Student: Which residue stands out at this site?

Tutor: A tryptophan on one of the target's helices, whose broad ring lies against several side chains of the starting nanobody.

Student: The target is an Amycolatopsis transcriptional regulator with an XRE-family helix-turn-helix domain: MHEATPELGAALRAARKNAHWGVRELARRVGVHPAVISSWELGHRTPKPLDVAGILGALGVVGEQRQWILRMALTADLDRSLPGG

The starting nanobody is: QVQLQESGGGLVQAGGSLRLSCAASEHISGILAVGWFRQAPGKEREFVAAITKFYGITYYADSVKGRFTISRDNAKRTQYLQMSSLKPEDTAVYYCAADTGPGSVRRPSDVSYWGQGTQVTVSS

Folding the sequences together gives this model.
């Protein structure tokens, strides 16, 4: 089974910590409950690519780092949407 | 032409330590993660450890977690695998790996560049 969701979650958490944001502040900025941010970061739920784009925008993640995380998000979303994945 | 060159392999007694090094002969554009795989005789090549370019996120196979540490020195274009508390089960050819795709060098099919391999033998 593909493990894209845990990898995506780890990258999102690293990006948030690198920007020195708390979970509650990020949740407020992107319009979700803080538990949703935590669930995404721990790999318990797979965020939609638009949710990831919003997080990266709020955190100011650009360039190659943004492309890297967005590609993981697209891979994770495709796996979640397919049978068996 | 880009080459990955491993060093640091050898014979060591159980409980001992080794540090493997892997250097690239030149800058490789687009590397997103680097890591190590190993292959024991008659077995498939298996993931050992990886570290990502961005944020330095590390991953370890369960069998080595707590005993092995991966690190990078970007200035030297070198990665290291510190192996401690070695067991006979760790005996294998260890391969340096680099990945330019969106993954984290966790599957052999995602690897863009391989090293030649270095033998690690752990005697009981």
């Amino acid at each position: 089974m593909h493990e894209a969701t845990p990898e995506l979650g780890a990258a999102l958490r690293a990006a948030r910590k690198n920007a020195h944001w708390g979970v509650r502040e990020l949740a407020r900025r992107v319009g979700v409950h803080p538990a949703v941010i935590s669930s995404w970061e721990l790999g318990h739920r797979t965020p939609k690519p638009l949710d990831v784009a919003g997080i990266l925008g709020a955190l100011g993640v650009v360039g190659e780092q943004r492309q890297w995380i967005l590609r993981m998000a697209l891979t994770a979303d495709l796996d979640r949407s397919l049978p068996g994945g | 032409q880009v080459q990955l060159q491993e060093s640091g392999g050898g014979l060591v007694q159980a409980g001992g330590s080794l540090r493997l090094s892997c250097a690239a002969s030149e800058h490789i554009s687009g590397i997103l993660a680097v890591g190590w795989f190993r292959q024991a005789p008659g077995k498939e090549r298996e993931f050992v450890a990886a570290i990502t370019k961005f944020y330095g996120i590390t991953y370890y196979a369960d069998s080595v977690k707590g005993r092995f540490t991966i690190s990078r020195d970007n200035a030297k274009r070198t990665q290291y695998l510190q192996m401690s508390s070695l067991k006979p089960e760790d005996t294998a050819v260890y391969y340096c790996a680099a990945d330019t795709g969106p993954g984290s060098v966790r599957r052999p099919s995602d690897v863009s560049y391989w090293g030649q391999g270095t033998q690690v033998t752990v005697s009981s």

How do they meet?

Tutor: All structures and outcomes here are model predictions, plausible but untested by experiment. Numbering runs sequentially along each chain, without an antibody scheme. The nanobody's Leu32, Thr52, Phe54 and Tyr55 surround that tryptophan, Trp68. Its Lys53 and Arg106 form salt bridges with the target's Glu64 and Glu7, respectively. We compare each mutated nanobody with the best so far, the reference.

Student: What about tryptophan in place of Tyr59, with asparagine in place of Gly103?

Tutor: This design is superior by the score and becomes the reference. In CDR2, Tyr59 rests against the target's Glu7, while the larger Trp59 also covers Pro6 and Ala10. In CDR3, Asn103 grazes the target's Met72 and Thr75 instead of Trp68, and the Pro102 backbone gains a hydrogen bond to Trp68. Either mutation could be responsible.

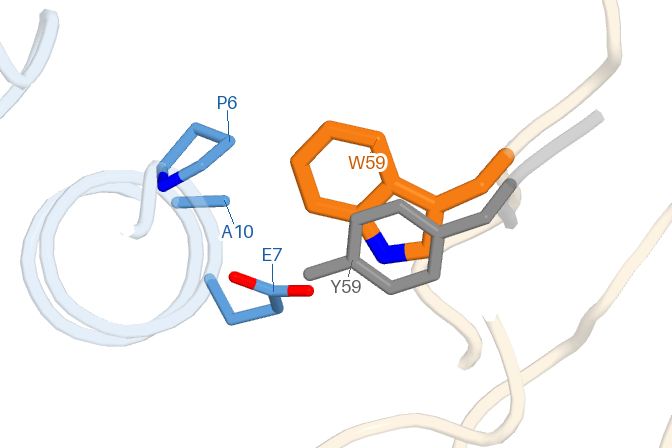
Tryptophan (orange) in place of Tyr59 (gray), with the target's Pro6, Glu7 and Ala10 (blue). Throughout, dashed lines are the polar contacts of just the one model drawn; a bond that most other predictions lack is treated as absent in the text.

Student: And phenylalanine in place of Leu32, in CDR1?

Tutor: That is predicted to weaken binding, so Leu32 stays. Both side chains touch the target's Trp68, but the nanobody's backbone trades the Pro102 hydrogen bond to Trp68 for one from Thr100 to Arg71. The bulkier ring may displace CDR3.

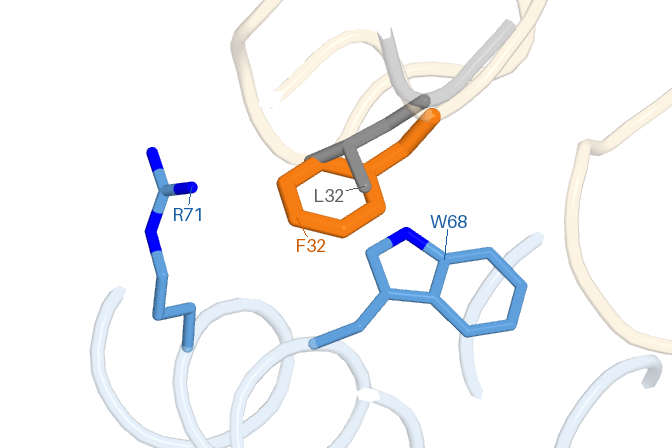
Phenylalanine in place of Leu32, with the target's Trp68 and Arg71.

Student: Suppose phenylalanine in place of Leu32 comes with histidine in place of Arg106?

Tutor: The pair is far inferior by the score. Phe32 still meets the target's Trp68, but the salt bridge to Glu7 becomes a hydrogen bond from His106. Trp59 loses the target's Ala10, and Pro102 its hydrogen bond. Since Phe32 alone costs less, the mostly uncharged histidine probably adds to the damage.

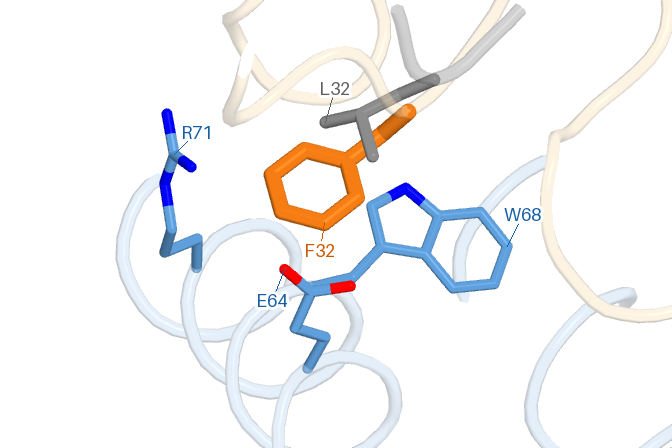
Phenylalanine in place of Leu32, with the target's Glu64, Trp68 and Arg71.

Student: How about phenylalanine in place of Asn103 and proline in place of Val105?

Tutor: They are computed to be favorable, and both enter the reference. Where Asn103 only brushes the target, Phe103 nestles among His2, Ala4, Glu7, Met72 and Thr75. The Ser104 backbone also gains a hydrogen bond to Glu7. Filling that partly nonpolar patch plausibly helps, though Pro105, which like valine makes no lasting contact, may contribute by stiffening the loop.

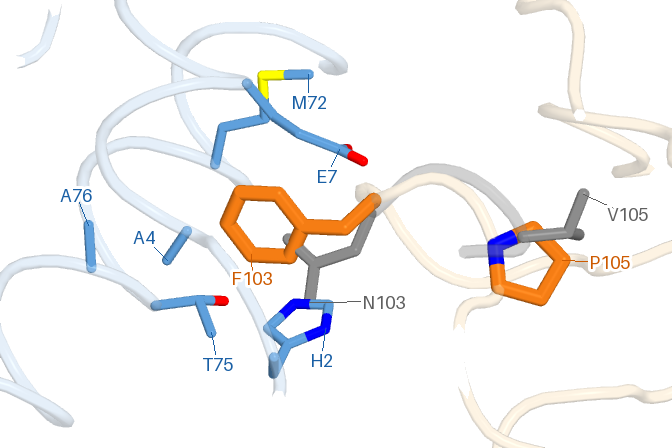
Phenylalanine in place of Asn103 and proline in place of Val105, with the target's His2, Ala4, Glu7, Met72, Thr75 and Ala76.

Student: What does valine in place of Pro102 do?

Tutor: The score is essentially unchanged, so proline stays. Valine keeps the backbone hydrogen bond to the target's Trp68 and the contact with Arg71, and adds Met72. An extra contact need not bring a gain.

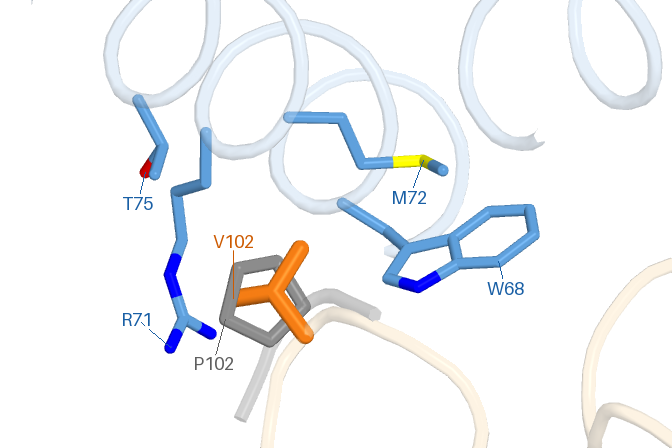
Valine in place of Pro102, with the target's Trp68, Arg71, Met72 and Thr75.

Student: And proline in place of Ile57, with leucine in place of Arg106?

Tutor: They are computed to be highly unfavorable, and the model cannot place the nanobody reliably. In the reference, Ile57 covers the target's Ala10, Ala11 and Ala14. Proline may distort CDR2, and leucine cannot pair with the target's Glu7, but their effects are inseparable here.

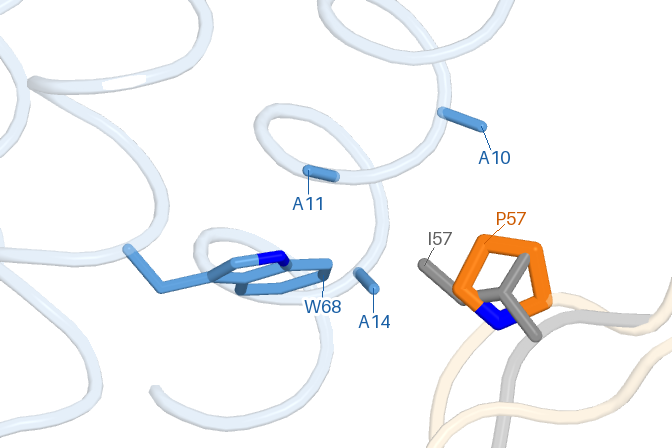
Proline in place of Ile57, laid onto the reference pose, with the target's Ala10, Ala11, Ala14 and Trp68.

Student: What follows from lysine in place of Thr52 and serine in place of Tyr55?

Tutor: Binding is predicted to weaken sharply, and no dependable arrangement emerges. Thr52 normally touches the target's Trp68, while Tyr55 spans Ala14, Ala15, Asn18 and Trp68 and hydrogen-bonds to Gln65. Serine is probably too small for that space, and lysine may crowd the tryptophan.

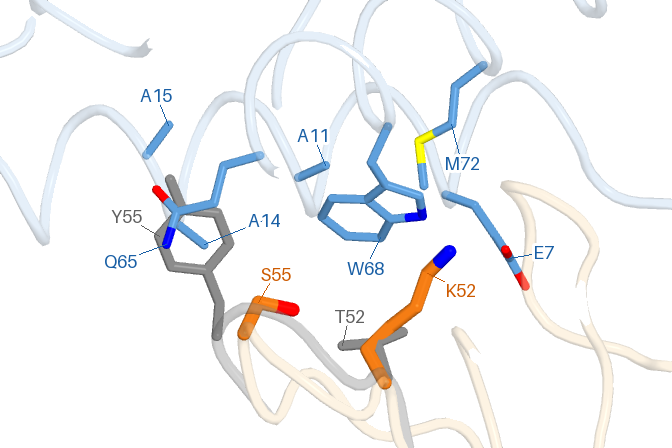
Serine in place of Tyr55 and lysine in place of Thr52, laid onto the reference pose, with target residues including Ala14, Gln65 and Trp68.

Student: And tyrosine in place of Lys53, with asparagine in place of Tyr55?

Tutor: By the score, this is far inferior, with the binding position again uncertain. It removes both the charge that pairs with the target's Glu64 and the ring that bridges the target's helices. Either loss could matter.

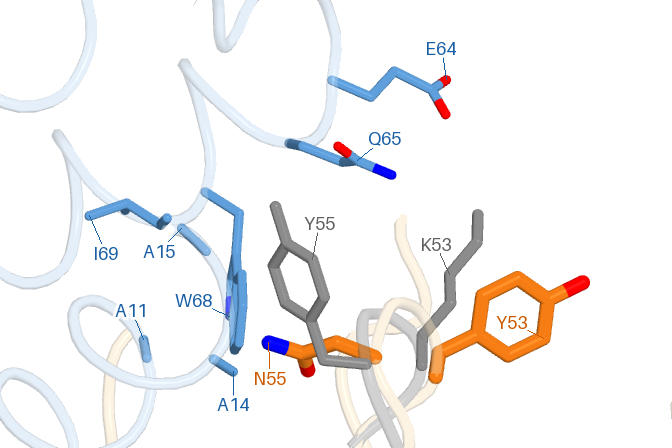
Asparagine in place of Tyr55 and tyrosine in place of Lys53, laid onto the reference pose, with target residues including Glu64, Gln65 and Trp68.

Student: What about arginine in place of Asp99 and glycine in place of Arg106?

Tutor: That combination is computed to be very unfavorable. Neither residue at 99 holds onto the target, and glycine gives up the Glu7 salt bridge. The backbone hydrogen bonds from Pro102 to Trp68 and Ser104 to Glu7 also vanish, suggesting that CDR3 loses its seating.

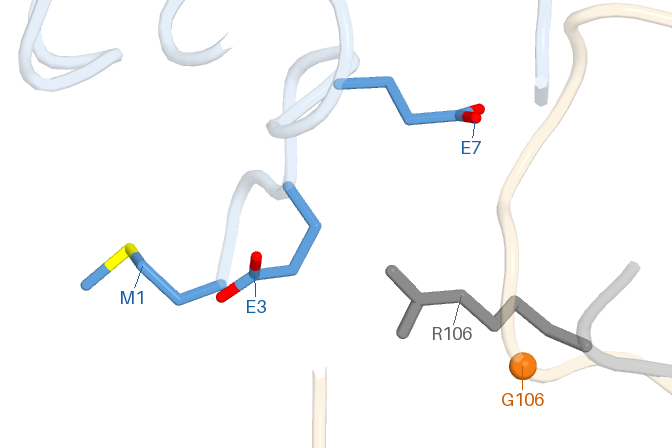
Glycine in place of Arg106, with the target's Met1, Glu3 and Glu7.

Student: How does leucine in place of Phe103 fare?

Tutor: It is about neutral by the score, so phenylalanine remains. Leucine loses the target's Thr75 but keeps His2, Ala4, Glu7 and Met72. This patch apparently does not require an aromatic ring.

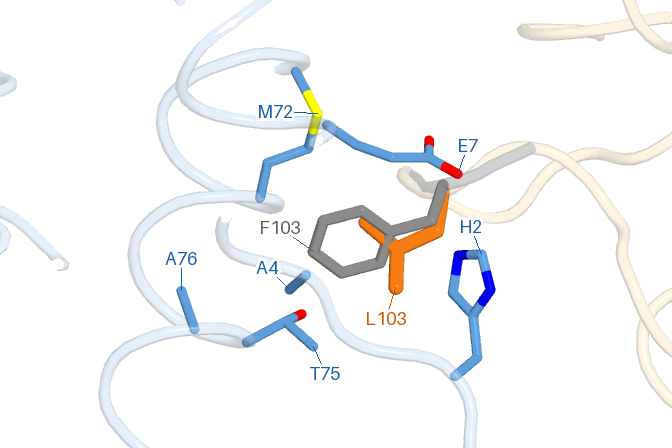
Leucine in place of Phe103, with the target's His2, Ala4, Glu7, Met72, Thr75 and Ala76.

Student: And valine in place of Ser104?

Tutor: It is predicted to strengthen binding and joins the reference. Both residues hydrogen-bond to the target's Glu7 through the backbone, so the contacts do not explain the gain. Branched valine might restrict the loop to a useful shape.

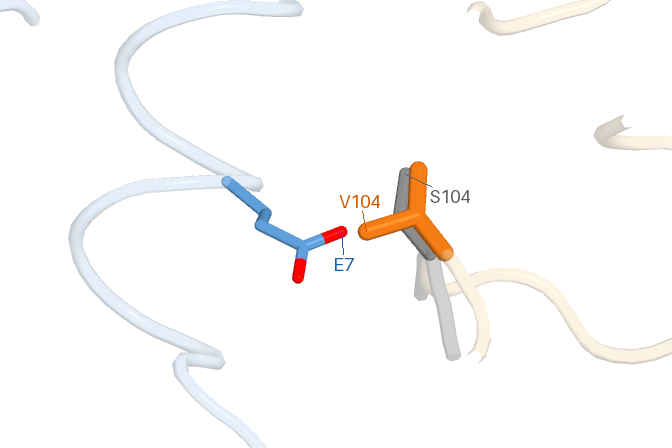
Valine in place of Ser104, with the target's Glu7.

Student: What about isoleucine in place of Phe103?

Tutor: Predicted binding is about the same, and the reference stands. Isoleucine lets go of the target's His2 but retains Ala4, Glu7, Met72 and Thr75, while Val104 now leans against Glu7. Again, a sizable hydrophobic side chain seems sufficient.

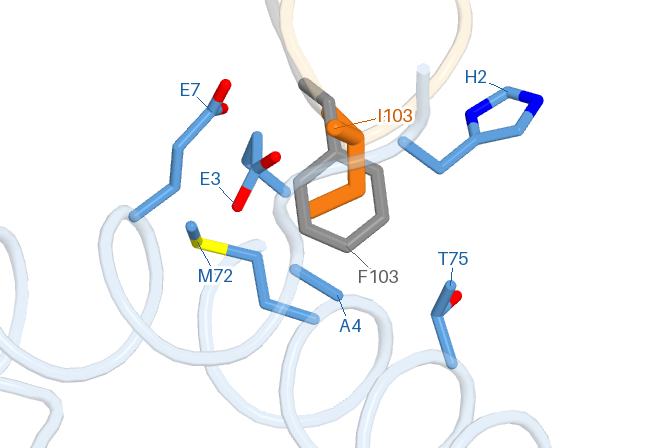
Isoleucine in place of Phe103, with the target's His2, Glu3, Ala4, Glu7, Met72 and Thr75.

Student: Suppose we take leucine in place of Tyr55 and phenylalanine in place of Trp59?

Tutor: The design is far inferior by the score. Leu55 stays between the target's helices and picks up Ala11, but loses Asn18 and, lacking a hydroxyl, the hydrogen bond to Gln65. Phe59 keeps the target's Pro6 and Glu7 but misses Ala10. Hydrophobicity alone seems insufficient in at least one of these positions.

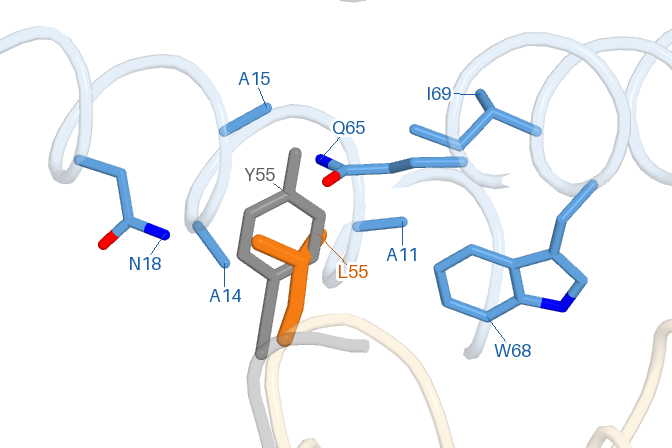
Leucine in place of Tyr55, with target residues including Ala11, Asn18, Gln65 and Trp68.

Student: And arginine in place of Pro102, with phenylalanine in place of Arg106?

Tutor: Together they are predicted to weaken binding greatly. Arg102 keeps the backbone bond to the target's Trp68 but leaves Arg71, perhaps through charge repulsion. Phe106 finds no stable partner. Along with the Glu7 salt bridge go Val104's hydrogen bond to Glu7 and Phe103's contact with Ala4.

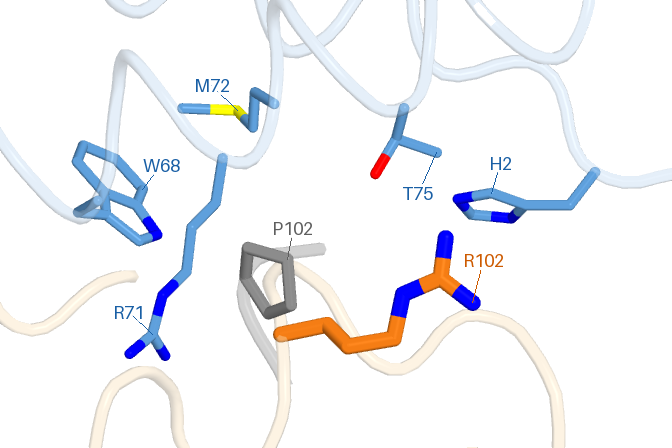
Arginine in place of Pro102, with the target's His2, Trp68, Arg71, Met72 and Thr75.

Student: What happens with histidine in place of Trp59 and arginine in place of Val104?

Tutor: The computed effect is strongly unfavorable. The smaller His59 keeps only the target's Glu7. Arg104 abandons the backbone bond to Glu7 for the target's Thr75 and a salt bridge with Asp79. Pro105 now touches Glu7, but Pro102 loses its hydrogen bond, and Phe103 loses Ala4 and Thr75. The new salt bridge may pull CDR3 out of position.

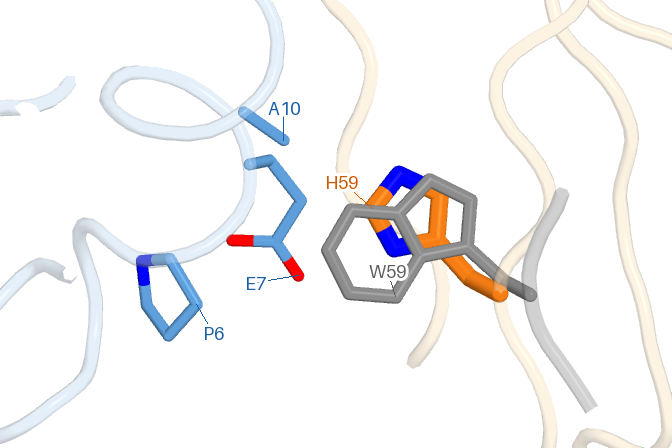
Histidine in place of Trp59, with the target's Pro6, Glu7 and Ala10.

Student: And histidine in place of Phe54, with lysine in place of Trp59?

Tutor: This is inferior by the score. Like phenylalanine, His54 lies against the target's Glu64, Gln65 and Trp68, but Lys59 makes no sustained contact. The Arg106 salt bridge disappears, although Tyr55 and Val104 settle against Gln65 and Glu7, respectively. The contacts point toward position 59 without isolating it.

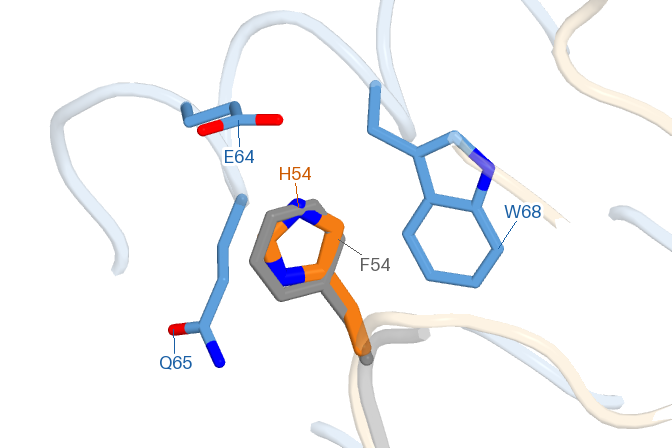
Histidine in place of Phe54, with the target's Glu64, Gln65 and Trp68.

Student: Which design is best overall?

Tutor: The reference carrying Trp59, Phe103, Val104 and Pro105. It is far superior to the start by the score, with a confidently modelled interface.

Its sequence is: QVQLQESGGGLVQAGGSLRLSCAASEHISGILAVGWFRQAPGKEREFVAAITKFYGITWYADSVKGRFTISRDNAKRTQYLQMSSLKPEDTAVYYCAADTGPFVPRRPSDVSYWGQGTQVTVSS

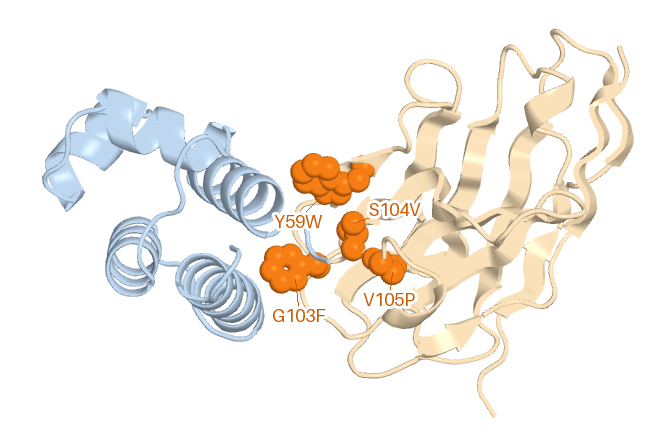
The final complex, with the target pale blue, the nanobody pale orange and side chains that differ from the start as orange spheres.

Student: So what does this target want from a binder?

Tutor: The predictions favor a close fit around its Trp68 and Glu7. Around Trp68, they keep the nanobody's Leu32, Thr52 and Phe54, a backbone hydrogen bond from proline or valine at 102, and Tyr55 reaching between the helices to Gln65. Lys53 pairs with the target's Glu64, and Ile57 covers its alanines. Around Glu7, they favor broad Trp59, a sizable hydrophobic residue at 103, valine over serine at 104, and the positive charge of Arg106.

They disfavor phenylalanine at 32, and designs that replace Tyr55 or Arg106 or shrink Trp59, though those mutations always come paired with another. New contacts that cost the CDR3 backbone its hydrogen bonds also look like a poor trade.